Side-chain swaps in a minibinder against a bacterial DUF1330 protein

The target is a bacterial DUF1330 domain-containing protein: MATAYWIAIYRSISDPQRHKKYAEIAGPAIAAAGGEFLARSGEFTSLYPDSAVRIVLIQFPSHEAALDCYNSDEYQRACAVLGDAVEREVRIVDALG

The starting design is a 63-residue minibinder: SEEERKELLRIQRRLFLKAAREKTRELMEQGKYKEAREASKEFMKIYYKYFKDVEDEDEEFGQ

Here is the predicted structure of the unmutated complex.
């Protein structure tokens, strides 16, 4: 079973306090689902023009594990707290091999 | 002291979450997907009972 990557690219964080509360709820949910943060930073080099302000990369033991995390009651509670506090794109993609 | 107690709780929280992640990964590697799902639910119940109010500065840099 191939590992999968959860890739989040934030375009804006308009309410940092709600983002913080989201993270406090989401972090434990991610750990419980077997997710491990490989990168998360507001500091990075953009080689082409873009609007990104934060990048998060999480490795899950499978695509299904990442989807289960996203669909879990706890992660969905975190999303409710987050609301419109951020603009982001989130994708789950399988690792090669 | 109060600071020492807070630091012990932060360490316990980090160790708990590390152990939970490792166990879930182990079950998934063994093909025990239903057991992994149930374990994840149990880890969240334990987390909210003991650690939900424990602050950790690493969580502020978020997901």
């Amino acid at each position: 079973m191939a590992t999968a990557y959860w890739i989040a690219i934030y375009r804006s964080i308009s309410d940092p306090q709600r983002h913080k509360k989201y993270a406090e709820i989401a972090g434990p949910a991610i750990a419980a689902a077997g997710g491990e943060f490989l990168a998360r930073s507001g500091e990075f080099t953009s080689l082409y023009p873009d609007s990104a302000v934060r990048i998060v990369l999480i490795q899950f033991p499978s695509h299904e594990a990442a989807l289960d995390c996203y669909n879990s009651d706890e992660y969905q509670r975190a999303c409710a707290v987050l609301g419109d506090a951020v603009e982001r794109e989130v994708r789950i993609v399988d690792a090669l091999g | 002291s109060e600071e020492e107690r807070k630091e012990l709780l932060r360490i316990q929280r980090r160790l708990f979450l590390k152990a939970a992640r490792e166990k879930t990964r182990e079950l998934m590697e063994q093909g025990k997907y239903k057991e992994a799902r149930e374990a994840s639910k149990e880890f969240m119940k334990i987390y909210y009972k003991y650690f939900k109010d424990v602050e950790d500065e690493d969580e502020e840099f978020g997901q």

Every structure and effect here comes from a computer model of the interface, not from measurement.

What does T24L do in the binder's first helix? It is predicted to weaken binding greatly. Thr24 hydrogen-bonds to the backbone of target Ala32 and sits against Ala33 and Gly34 beside it. Leucine lacks the hydroxyl and is probably too large for so close a fit, and the variant cannot be placed reliably on the target.

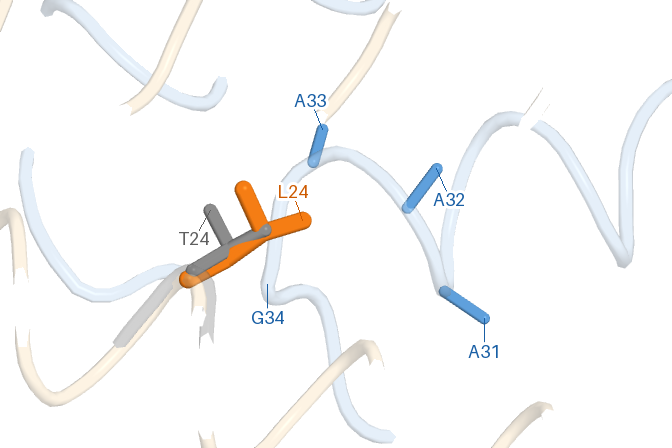
T24L overlaid on the earlier pose near target Ala32 to Gly34, with the old side chain gray, the new one orange and target residues blue. Dashes in these pictures mark polar contacts in a single prediction; the description keeps to bonds found in a majority of the models.

How does R21S/S40W/M44Y fare? Predicted binding falls sharply. Binder Arg21 lies along target Gly34 to Glu36, while on the second helix Ser40 bonds to the backbone of target Ala32 and Met44 covers target Pro28 and Ala29. The new rings may crowd this surface, but there is no dependable complex to inspect.

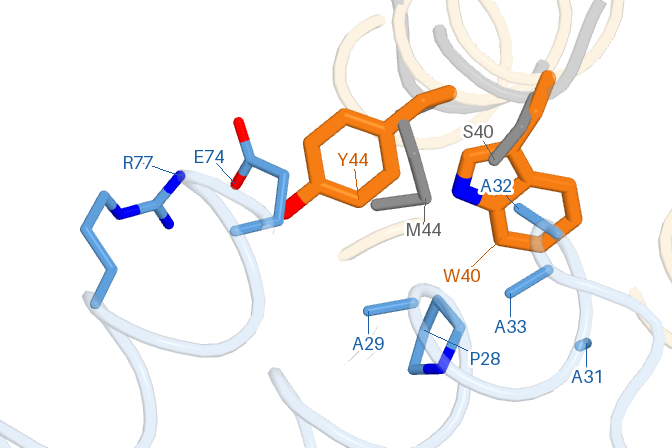
S40W/M44Y overlaid near target Pro28, Ala32 and Glu74.

What about R21Y/M28Q/E60Y? This too is predicted to weaken binding greatly, and its placement is uncertain. It replaces the binder's flexible Arg21 with a ring and makes position 28, against target Pro61, more polar. Glu60, in the binder's tail, has no steady contact to lose.

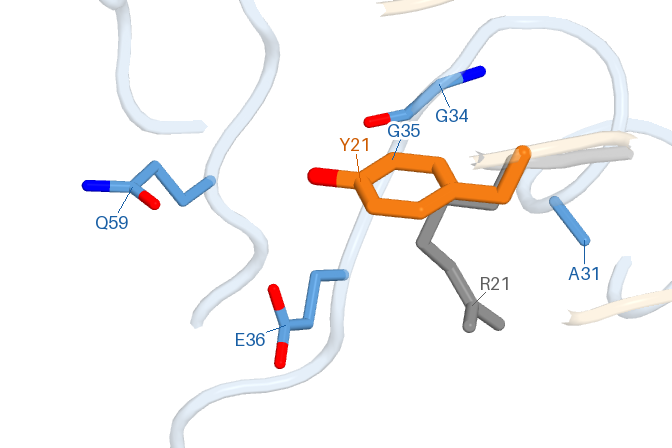
R21Y overlaid near target Gly34, Gly35 and Glu36.

What happens with M28V alone? The swap is predicted to strengthen binding greatly, making this the best design so far. Valine rests on target Pro61 as methionine does, and its shorter side chain may let the binder settle more snugly. Elsewhere, binder Tyr48 gains packing against target Arg77, and binder Glu60 gains a backbone hydrogen bond with target Arg40.

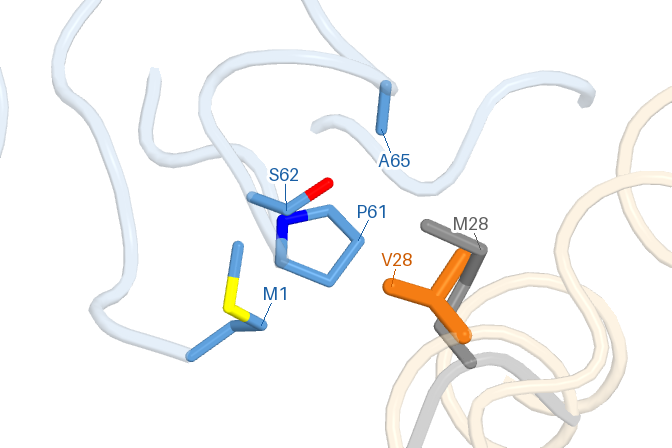
M28V beside target Pro61, Ser62 and Ala65.

With Val28 in place, what does T24M/S40W do? Binding is predicted to be far weaker, with no clear docking arrangement. Both swaps remove small hydroxyl side chains that bond to the backbone of target Ala32. Their bulky replacements plausibly hold the binder's helices away from it.

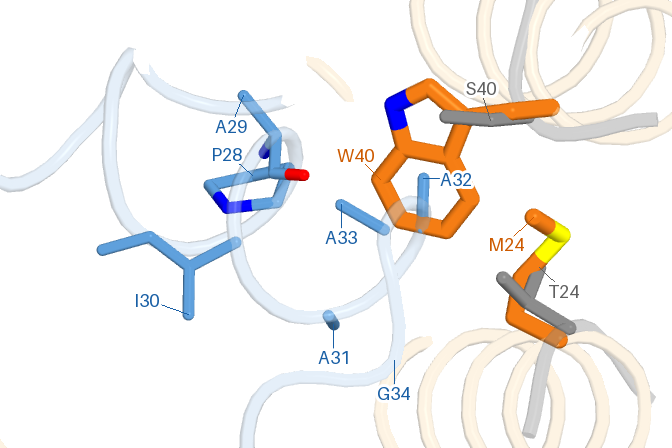
T24M/S40W overlaid near target Ala32, Ala33 and Gly34.

Does R21V/F43Y/Y47R make a difference? It brings a large predicted loss of binding. Valine lacks the reach of binder Arg21, and arginine puts a charge where binder Tyr47 meets the nonpolar target Pro28. Binder Phe43 only grazes target Ala32. The new contacts are uncertain, and no single swap can be blamed.

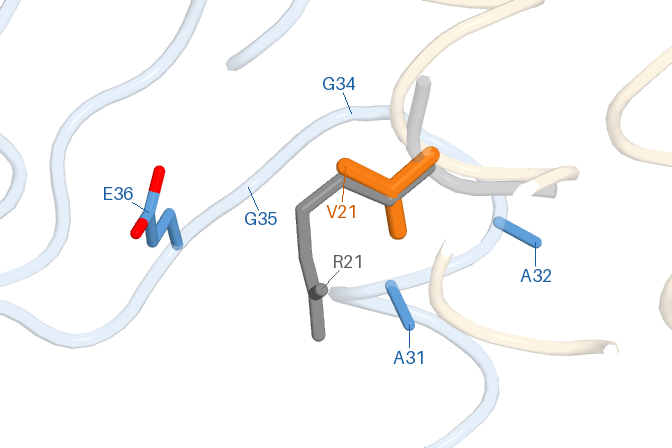
R21V overlaid near target Ala31, Gly34 and Glu36.

How about E22N/Y48M/E59D? This variant is predicted to strengthen binding, and all three swaps carry forward. Met48 stays against target Glu74 but gives up tyrosine's hydrogen bonds to it and to target Arg77. Position 22 remains without a steady partner, and Asp59 now brushes target Arg40.

In the binder's tail, Phe61 moves from target Ala23 to Ala31, and Gly62 gains a backbone hydrogen bond with target Arg40. Binder Arg21 loses its bond to target Gly35. The tail may sit better, but the swaps' contributions cannot be separated.

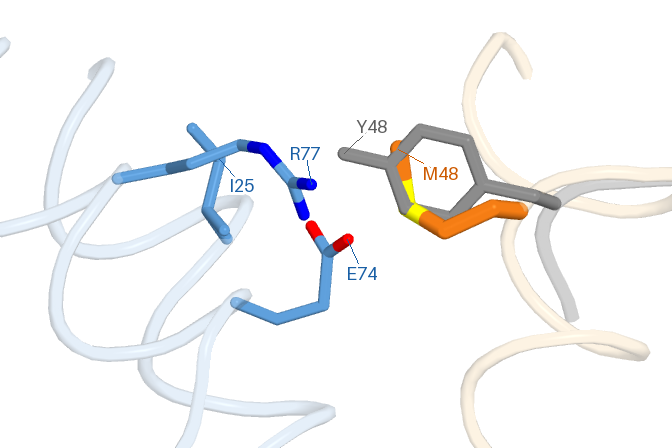
Y48M beside target Ile25, Glu74 and Arg77.

What comes of R25D/Y47F/Q63V? It is predicted to weaken binding severely, leaving no trustworthy pose. Binder Arg25 hydrogen-bonds to target Gln59 and the backbone of target Gly34. Aspartate is probably too short for that and may be repelled by target Glu36. The other swaps remove a hydroxyl from binder Tyr47 and alter the loosely held tail tip.

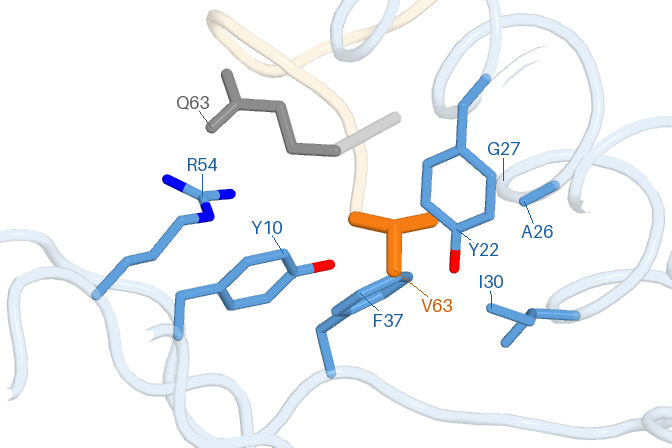
Q63V near target Tyr22, Ile30 and Phe37.

And R21Y/E60F? Modelled binding is much weaker, and the binder's position becomes unclear. Binder Glu60 only skims target Phe37 and Arg40, whereas binder Arg21 lies across target Ala31 and Gly34 to Glu36. That makes R21Y the likelier cause, though it is never tested alone.

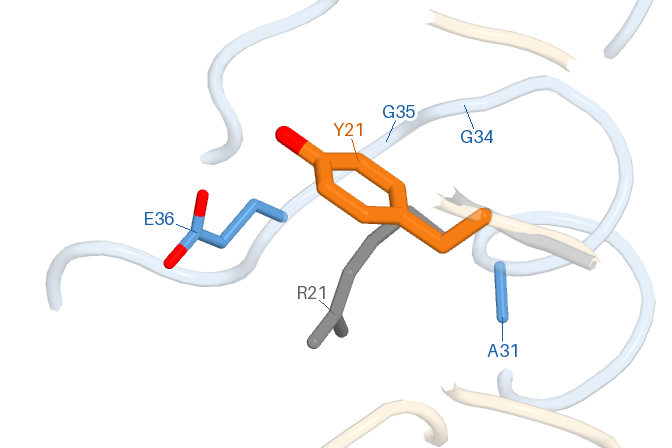
R21Y overlaid near target Ala31, Gly35 and Glu36.

What does M48F/Q63M change? Predicted binding stays about level, and neither swap is kept. Phe48 reaches target Arg77 as well as Glu74. Met63 trades glutamine's fleeting contacts for packing against target Tyr22, Ile30 and Phe37, plus a backbone hydrogen bond with target His19. The contacts do not explain why this earns nothing.

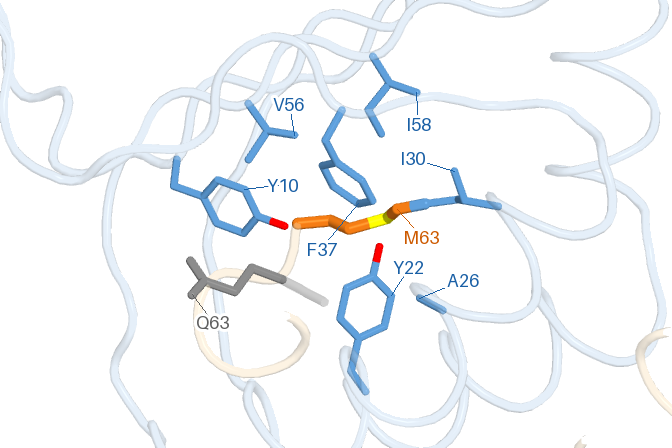
Q63M near target Tyr22, Ile30 and Phe37, with the old binder overlaid.

How does M44Q compare with the best design so far? It is predicted to weaken binding. Glutamine keeps methionine's contacts with target Ala29, Ala32 and Glu74 but loses Pro28. The two side chains are similar in length, which suggests that a polar amide suits this largely nonpolar patch less well.

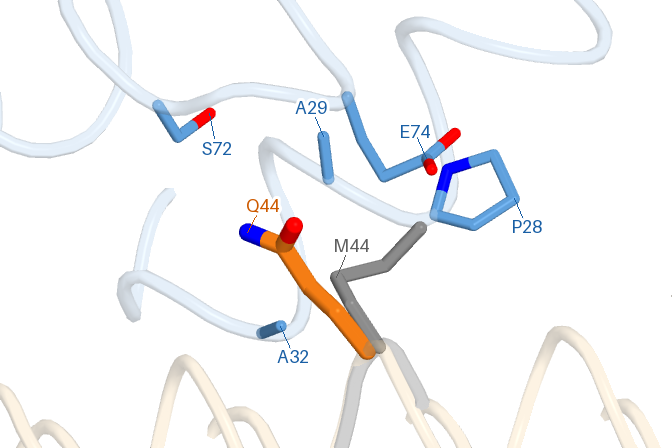
M44Q beside target Pro28, Ala29 and Ala32.

What is the effect of R25L/R37M/S40T? Predicted binding drops steeply, and no reliable complex emerges. The binder gives up Arg25's hydrogen-bonding group and Arg37's salt bridges to target Glu64 and Asp68. Thr40 keeps a hydroxyl, though its extra methyl may crowd the target backbone at Ala32 and Ala33.

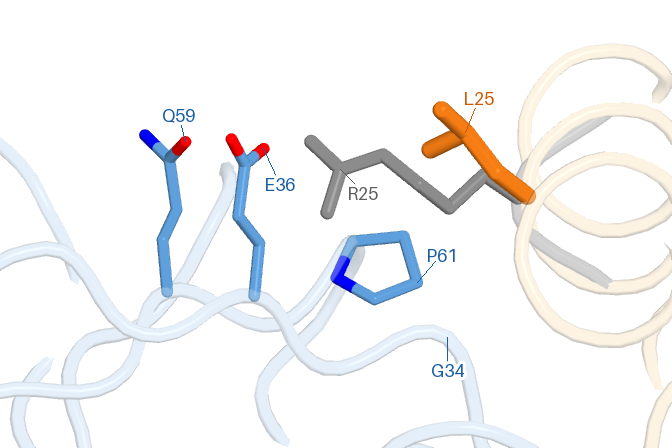
R25L near target Gly34, Gln59 and Pro61.

Where does M48Y/K52V land? Its predicted binding is weaker. The restored Tyr48 finds no steady partner this time, so methionine's contact with target Glu74 is lost. Binder position 52 has no lasting target contact before or after, although valine there could act indirectly through the loop's shape.

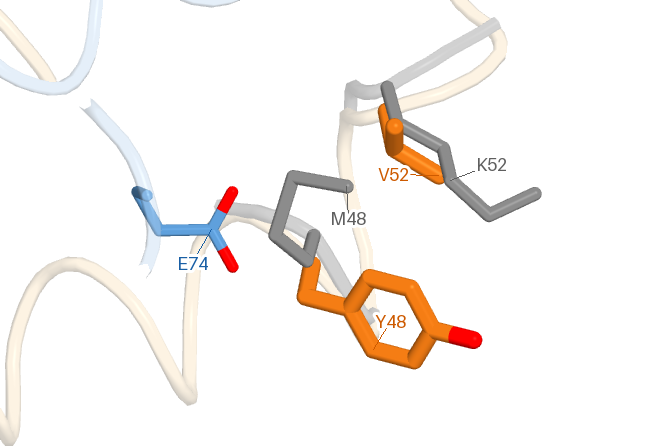
M48Y/K52V with target Glu74.

What about L17F/T24Y/Y33F? The set is predicted to weaken binding greatly, and its contacts cannot be read with confidence. Binder Leu17 normally rests on target Pro28 and Ala31, and binder Tyr33 on target Met1. T24Y is the main suspect, since even leucine alone is poorly tolerated there.

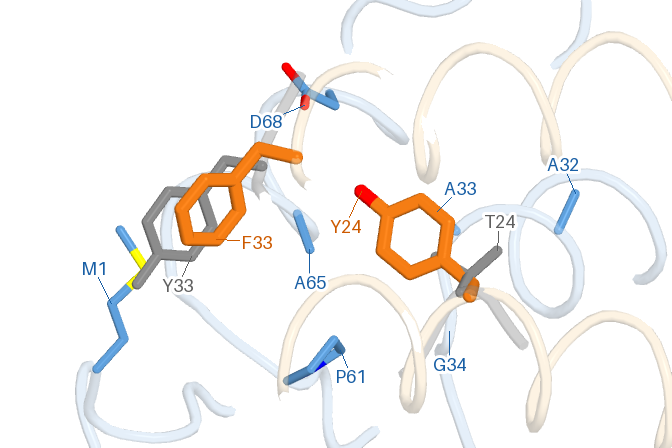
T24Y/Y33F near target Met1, Ala32 and Gly34.

Does F61L matter? Predicted binding is essentially unchanged, and the binder keeps Phe61. Leucine leaves target Ala31 and only brushes target Arg40, while binder Gly62 loses its backbone bond to that arginine. These tail contacts therefore seem to contribute little.

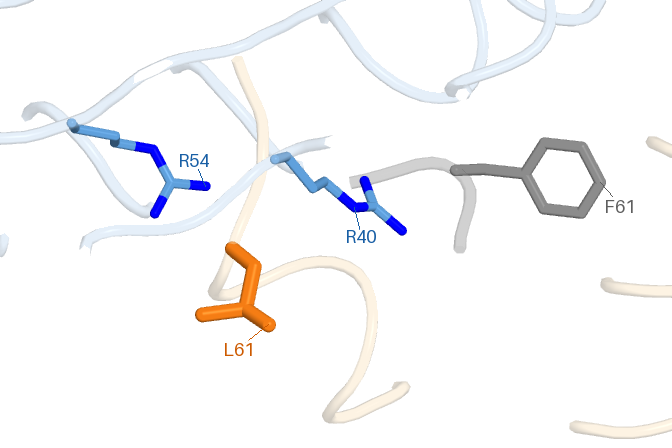
F61L near target Arg40 and Arg54, with the old binder overlaid.

How does Y33S/R37M fare? It is predicted to strengthen binding and becomes the best design so far. Ser33 exchanges tyrosine's contact with target Met1 for a hydrogen bond to target Glu64. Met37 loses arginine's salt bridges but still lies against target Asp68. Exposed salt bridges often contribute little because water competes for the charges, which may make the trade worthwhile.

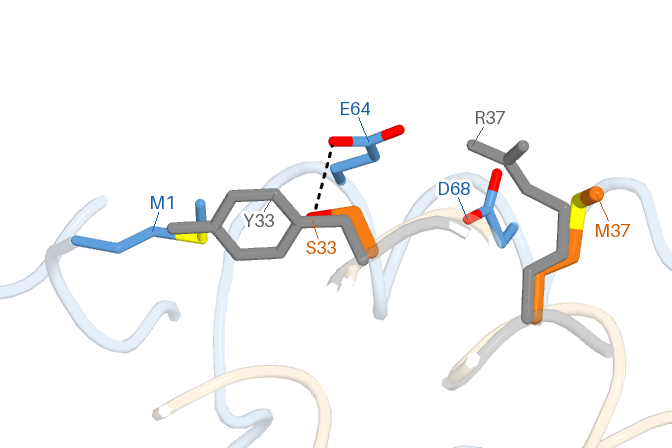
Y33S/R37M beside target Met1, Glu64 and Asp68.

What happens with S33Y/S40A? Binding is predicted to weaken, so both serines stay. Tyr33 returns to target Met1 and loses the bond to target Glu64. Ala40 still touches target Ala32 but has no hydroxyl for the backbone there or at Ala33. Either loss could account for the result.

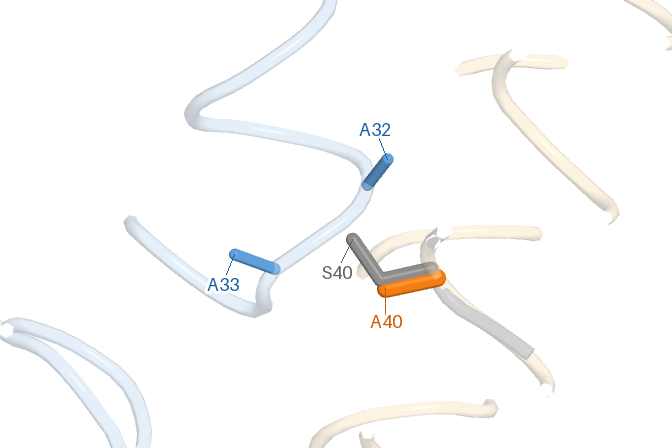
S40A beside target Ala32 and Ala33.

The best design overall carries E22N/M28V/Y33S/R37M/Y48M/E59D. Its interface is modelled with confidence, and it is predicted to bind far more strongly than the start.

Its sequence is: SEEERKELLRIQRRLFLKAARNKTRELVEQGKSKEAMEASKEFMKIYMKYFKDVEDEDDEFGQ

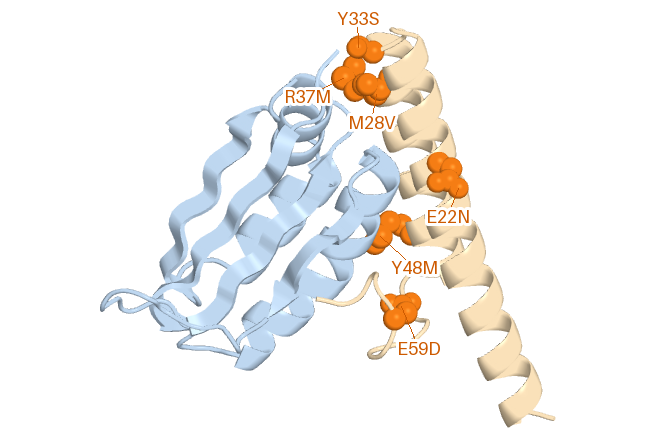
The final complex, with the target pale blue, the binder pale orange and side chains that differ from the start as orange spheres.

The predictions favor a binder that fits closely around the target's Pro28 to Gly35, where small residues leave the backbone accessible. Binder Thr24 and Ser40 supply small hydroxyl side chains to bond with it, while binder Leu17, Met44 and Tyr47 cover the nonpolar surface around target Pro28. Compact Val28 suits target Pro61. The evidence is cleanest at binder positions 24, 28 and 44, each tested alone.

Grouped swaps also favor keeping the binder's long Arg21 and Arg25 near target Gly34 and Glu36, pairing Ser33 with Met37 opposite target Glu64 and Asp68, and placing methionine or phenylalanine at position 48 beside target Glu74. Extra packing at the tail tip offers no clear predicted gain. The things to avoid are bulk at binder positions 24 and 40, a polar side chain at 44, and the loss of Arg21 or Arg25.